# Fitting a nanobody to a helical patch on a fungal protein

A glutamate juts from a helix between a glycine and an alanine, a charge amid very small side chains. It belongs to the target, a phosphogluconate dehydrogenase NAD-binding putative C-terminal domain-containing protein from Agaricomycetes. All structures here, and all verdicts on whether binding rose, fell or held, came from computation rather than experiment.

Target sequence, possibly a single domain: MSYAGLSKGITGLFITIILAAHANSPATSEALLQELNDSQPELLARIIRTVPAMIPKAYRWVGEMEEIAGFVGGGEGEIYQGMAKVFGRVEASVATGNDDVERLQEFVEAAKRRKGI

Starting nanobody: EVQLQASGGGLVQPGGSLRLSCAASGIVSRIHMTSWYRQAPGKQREVVATILSIGEIGYQDSVEGRFTISRDMAKNTVYLQMNSLKPEDTAVYFCNARDRDDEQTEYWGQGTQVTVSS

Backbone model:
Amino acid sequence: MSYAGLSKGITGLFITIILAAHANSPATSEALLQELNDSQPELLARIIRTVPAMIPKAYRWVGEMEEIAGFVGGGEGEIYQGMAKVFGRVEASVATGNDDVERLQEFVEAAKRRKGI
Amino acid sequence: EVQLQASGGGLVQPGGSLRLSCAASGIVSRIHMTSWYRQAPGKQREVVATILSIGEIGYQDSVEGRFTISRDMAKNTVYLQMNSLKPEDTAVYFCNARDRDDEQTEYWGQGTQVTVSS
């Protein structure tokens, strides 16, 4: 329970900030990618690996985040209610084919190009 | 088990509006996600809009801004408000629900015909 909350919570933070940066502006998205590449290359590598792998699994992770929210409880449990909403957004995008999944994939492809892979 | 009853279809002119209803009964706590699908003659069934039990909503790009999915928790009913209807929205519309614990288990309502024609 607790390890899944850490590992999947980290992926949820990646999704959240990638989509928020895109919604802000193309310049914000590029700055995020550049800063990760310069300052946090291991996190960028983790984004490249885990974000695409998560997309088809997001539907299962909604329920897992709700369970972790109940386990943590109280105000801190709201972190995991928020994570359930993040993965719910991905699930809804998979179901409808809307642009959110495409934007995540575009970020990952741009990240791969920066790393030469 | 969950039963779904879709209703609200009809004939409308281009630019018009319709509201579809998908009433759920049975063990409704099992519902994780409710979706509206549509199937035009000769085409594959496609998802139009979805709403998760946690409140997250998604739309197919072609209907975003024109269609609104919503729910009434007290009535266990999911609605699809369809505005600015176009001839290409003509289809049989189906509601679908997916089980909370078993992703492979789906429940389907009967179709309701929507026809957009002058």

Numbering runs sequentially along each chain, without an antibody scheme. That glutamate, target E91, met binder H32 and M33 in CDR1. CDR2 lay along target A84 to T96, while CDR3 reached target Y59. Mutations always refer to the binder, and each variant was compared with the working design, the best so far.

## 1. L52F and E56H

Together, L52F and E56H sharply reduced predicted binding. In CDR2, L52 had rested on target G88 and E91, and E56 on target K85 and G88. The variant could not be placed reliably, so crowding by the new rings is only a guess.

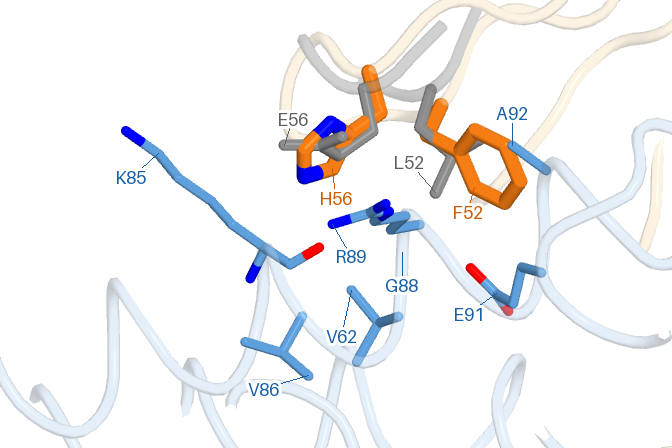
L52F and E56H near target K85, G88 and E91, with old side chains gray, new ones orange and target residues blue. The close-ups each come from a single predicted structure, whose polar contacts are dashed; some don't hold up in repeat predictions, and the text doesn't count them.

## 2. T50N, Y59L and E103L

T50N, Y59L and E103L left predicted binding about unchanged. N50 hydrogen-bonded to the backbone of target A92 but gave up packing on target T96. Binder position 59 moved its backbone hydrogen bond from target T96 to N98. L103 lost a hydrogen bond to target Y59 and packed on that tyrosine and R60. These trades may have cancelled, and none was kept.

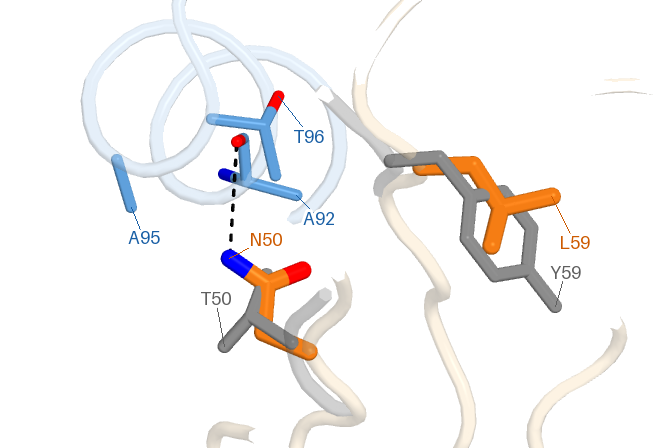
T50N and Y59L beside target A92, A95 and T96.

## 3. M33Y, T50P and L52Y

The combination of M33Y, T50P and L52Y ranked far lower. The original residues had covered target G88, E91, A92, A95 and T96, and no trustworthy pose emerged without them. The tyrosines may have been too bulky, or proline may have distorted the backbone.

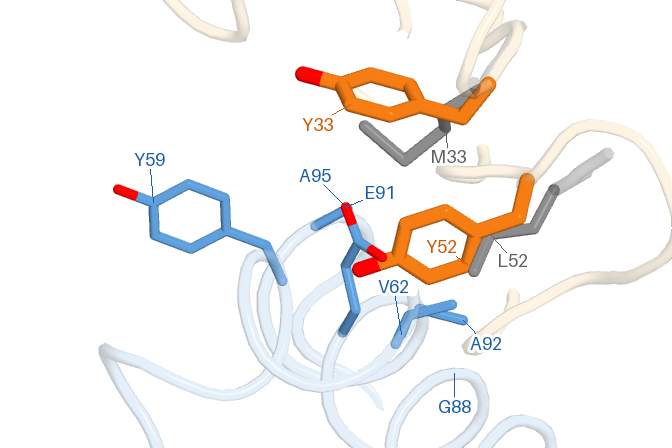
L52Y and M33Y, overlaid on the earlier pose, near target G88, E91 and A95.

## 4. L52I

With L52I alone, computed binding went down. Isoleucine branches closer to the backbone than leucine, but the pose was too uncertain to show what became of the packing on target G88 and E91.

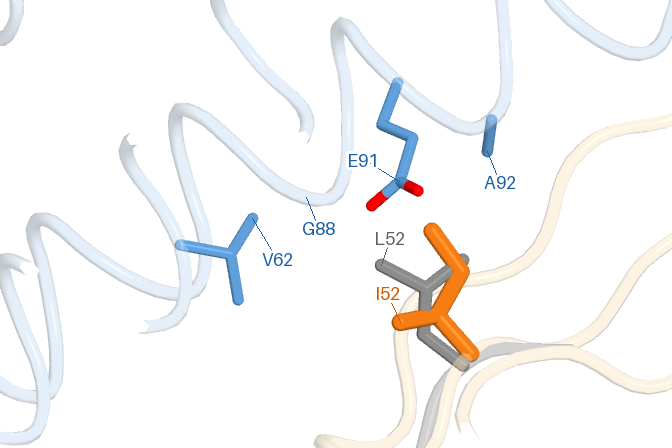
L52I beside target G88, E91 and A92.

## 5. G58A and Y59K

G58A with Y59K was expected to hurt binding. G58 had only grazed target A92, T96 and N98, and binder Y59 had made a backbone hydrogen bond to target T96. Without a dependable pose, neither mutation could be singled out.

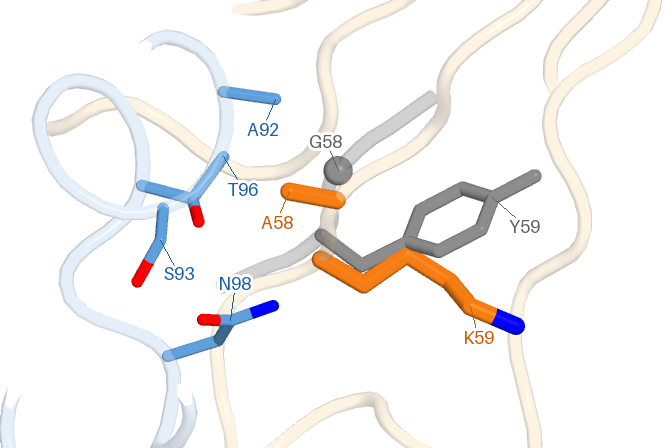
G58A and Y59K near target A92, T96 and N98.

## 6. L52I, Y59I and D99G

L52I, Y59I and D99G improved predicted binding, and all three entered the working design. I52 still packed on target G88 and E91, while I59 shifted the backbone hydrogen bond to target N98. Binder position 99 had no stable target contact before or after.

Elsewhere, binder D61 gained a hydrogen bond to the backbone of target D99, and E103 lost its bond to target Y59. Since L52I had ranked lower alone, its companions probably mattered.

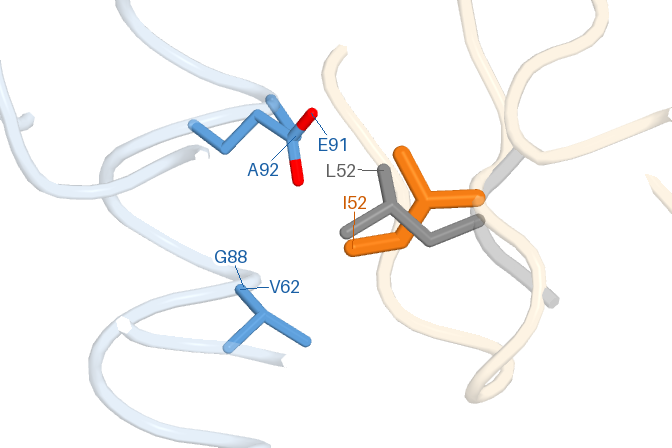
L52I with target V62, G88, E91 and A92.

## 7. E56D

E56D brought a predicted loss. E56 had packed along target K85, G88 and R89, and the variant's placement was unclear. Aspartate keeps the charge but is a carbon shorter, suggesting that reach mattered.

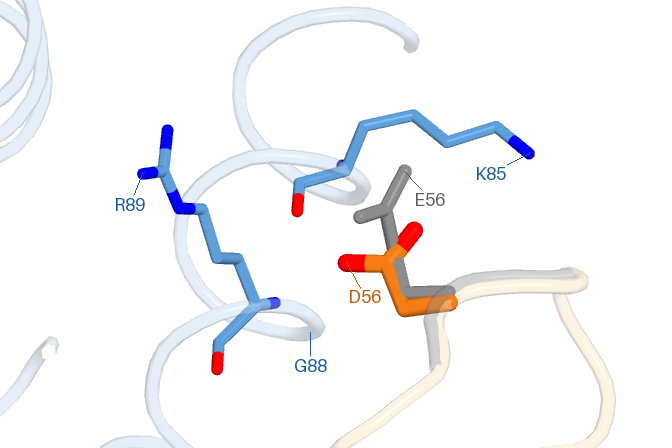
E56D next to target K85, G88 and R89.

## 8. G58P

G58P ranked lower, with no convincing pose. Glycine had scarcely met target A92, T96 and N98, so the cost may have come from added bulk or a stiffened CDR2 backbone.

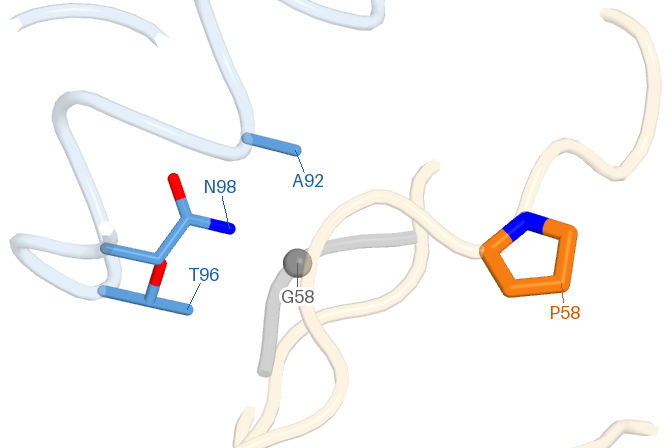
G58P, superimposed on the earlier pose, near target A92, T96 and N98.

## 9. T50I, G58Q and R100S

Computed binding fell steeply with T50I, G58Q and R100S. Serine could not replace the salt bridge from R100, in CDR3, to target E66. The other mutations enlarged residues facing target A92 and T96. Any of these could have contributed, and the pose was unresolved.

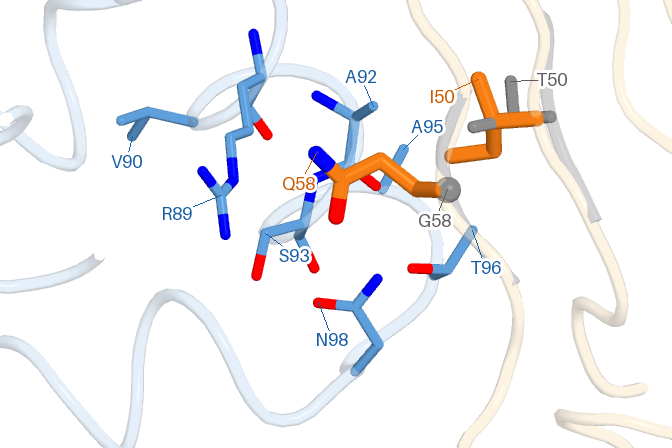
G58Q and T50I, laid over the earlier pose, near target A92, A95, T96 and N98.

## 10. I59Y

The reversion I59Y reduced predicted binding and left the pose in doubt. I59 had bonded to target N98 through the backbone, so the side chain's effect was perhaps indirect. The result suggests Y59I contributed to variant 6.

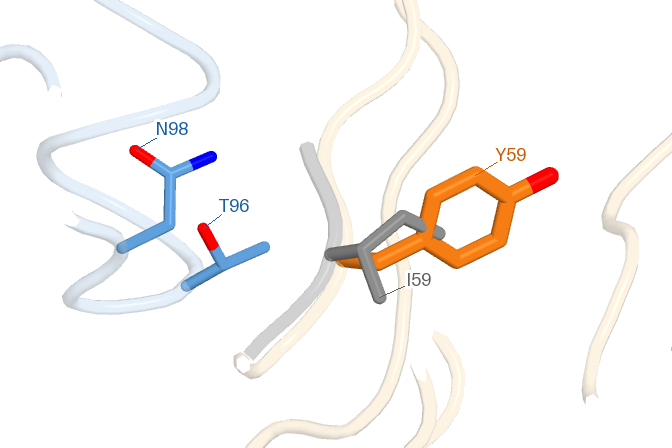
I59Y near target T96 and N98.

## 11. T50V

T50V gave a predicted gain and was carried forward. Valine packed on target A92, A95 and T96, just as threonine had. The two are nearly the same shape, but valine has a methyl in place of the hydroxyl, which probably suits this methyl-rich patch.

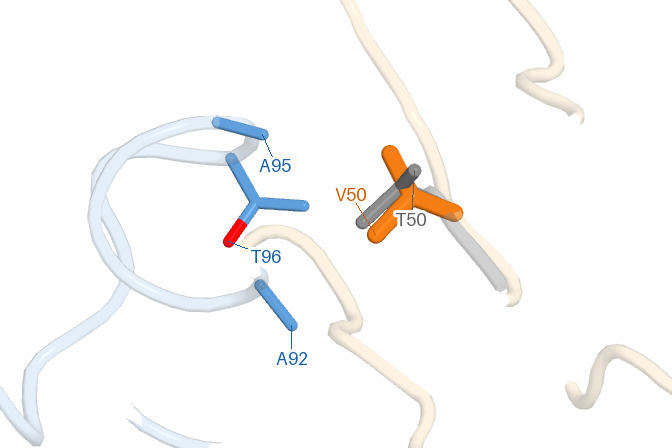
T50V against target A92, A95 and T96.

## 12. M33N, I54H and D101Y

After M33N, I54H and D101Y, predicted binding stayed about level. N33 traded packing for a hydrogen bond to target E91, H54 bonded to target E66 but left V62, and Y101 extended its packing from target Y59 to R60. Meanwhile, the backbone bonds to target N98 and D99 disappeared, perhaps offsetting the additions. The working design stood.

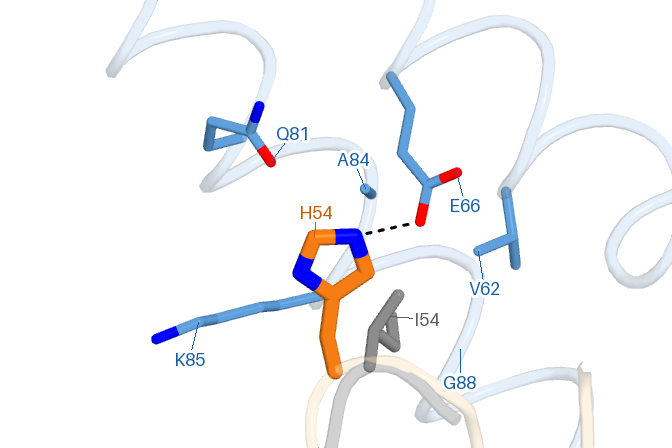
I54H among target V62, E66, A84 and K85.

## 13. I54A, E56Q and I59M

I54A, E56Q and I59M produced a large predicted loss. Alanine offered less to target V62, E66, A84 and K85, glutamine removed a negative charge near target K85, and methionine altered the residue bonded to target N98. With no reliable pose, their shares remained unknown.

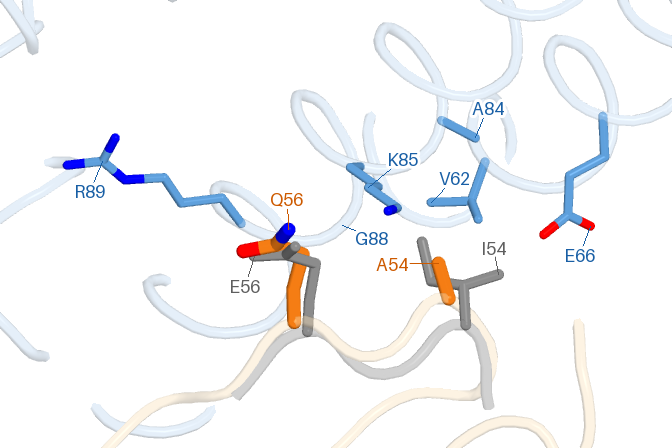
E56Q and I54A near target V62, E66, K85 and G88.

## 14. V50L and I54T

Pairing V50L with I54T lowered computed binding. L50 kept valine's partners, but T54 exchanged its packing on target V62, E66, A84 and K85 for a backbone hydrogen bond to K85. The bonds to target N98 and D99 also went. Lost nonpolar packing is a plausible cause, though neither mutation was tried alone.

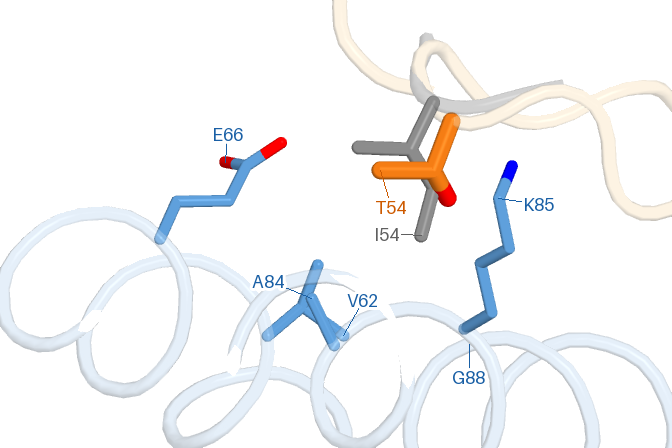
I54T beside target V62, E66, A84 and K85.

## 15. G58R

G58R ranked far lower and could not be positioned with confidence. Every replacement of this glycine had accompanied a predicted loss, hinting at little room beside target A92, T96 and N98, or a backbone that needs glycine's flexibility.

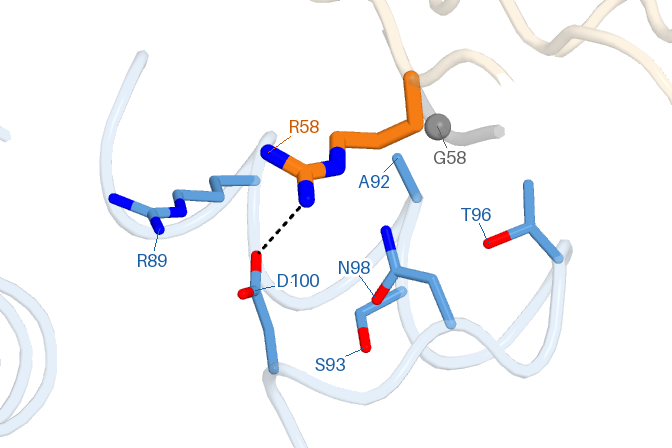
G58R near target R89, A92, T96 and N98.

## 16. M33R and I57T

Computed binding went up with M33R and I57T, and both were retained. Where methionine had packed on target E91 and A95, arginine formed a salt bridge with E91. Position 57 only brushed target A92 either way, and the backbone bonds to target N98 and D99 were lost. The charge pair is the likelier source of the gain, although it was not isolated.

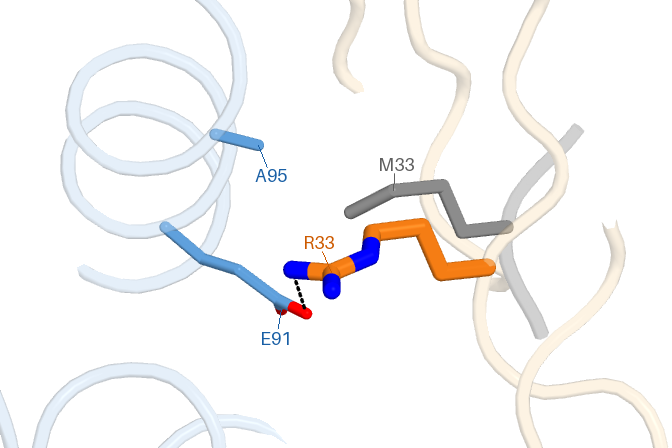
M33R with target E91 and A95.

## 17. R33Y and I52L

R33Y and I52L were expected to hurt binding badly. The salt bridge vanished, leaving Y33 in only faint contact with target E91 and A95. L52 packed on target G88 and E91 instead of E91 and A92, and binder I54 lost target K85. The missing charge pair probably explains some of the drop.

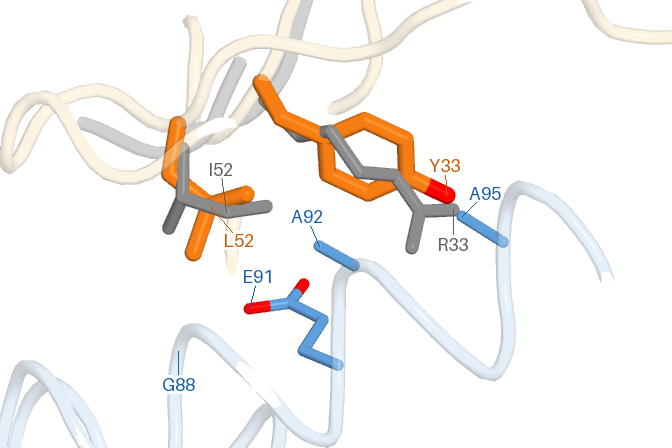
I52L and R33Y near target G88, E91, A92 and A95.

## 18. I54V

I54V improved predicted binding and joined the working design. Valine, one carbon smaller, packed on the same target V62, E66, A84 and K85. The contacts did not explain the gain, though a slightly easier fit is possible.

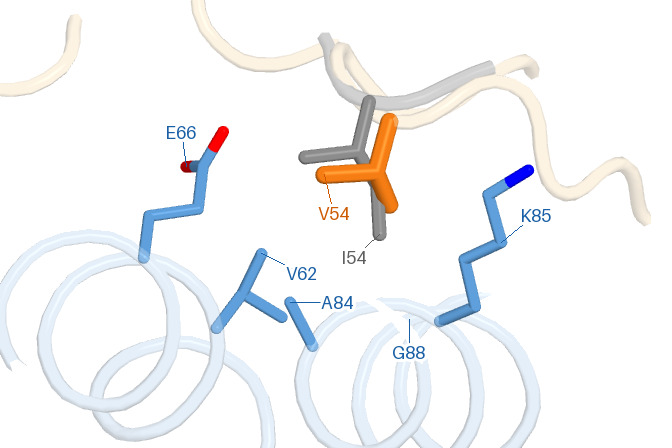
I54V against target V62, E66, A84 and K85.

## What this target wants

Variant 18 was the best overall, with a confidently modelled interface and predicted binding far above the start. It carried M33R, T50V, L52I, I54V, I57T, Y59I and D99G.

Final sequence: EVQLQASGGGLVQPGGSLRLSCAASGIVSRIHRTSWYRQAPGKQREVVAVIISVGETGIQDSVEGRFTISRDMAKNTVYLQMNSLKPEDTAVYFCNARGRDDEQTEYWGQGTQVTVSS

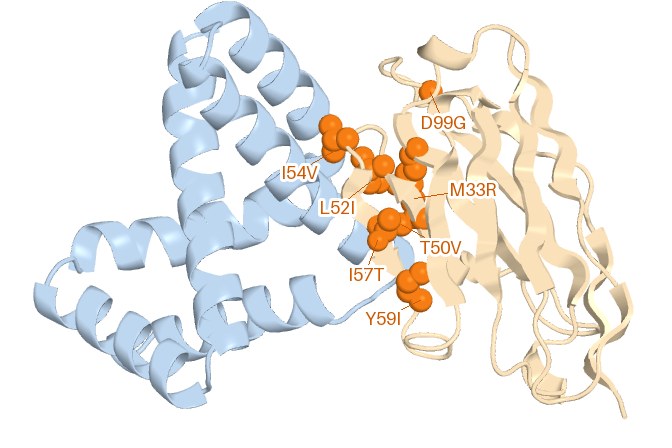
The final complex, with the target pale blue, the binder pale orange and side chains that differ from the start as orange spheres.

The predictions favor compact, branched, nonpolar side chains in CDR2: V50 on target A92, A95 and T96, V54 between target V62 and K85, and I52 over target G88, E91 and A92. Isoleucine at 52 was favored only alongside other mutations, and at binder position 59 it outranked tyrosine.

Around that packing, they favor complementary charges: R33 paired with target E91, supported by a hydrogen bond from H32, and R100 paired with target E66. A full-length glutamate at 56 suits the stretch from target K85 to R89.

They argue against replacing G58 or shortening E56 and, less firmly because other mutations came along, against aromatic rings at 33 and 52 or alanine and threonine at 54. New hydrogen bonds that displaced packing brought no predicted gain in the combinations tried.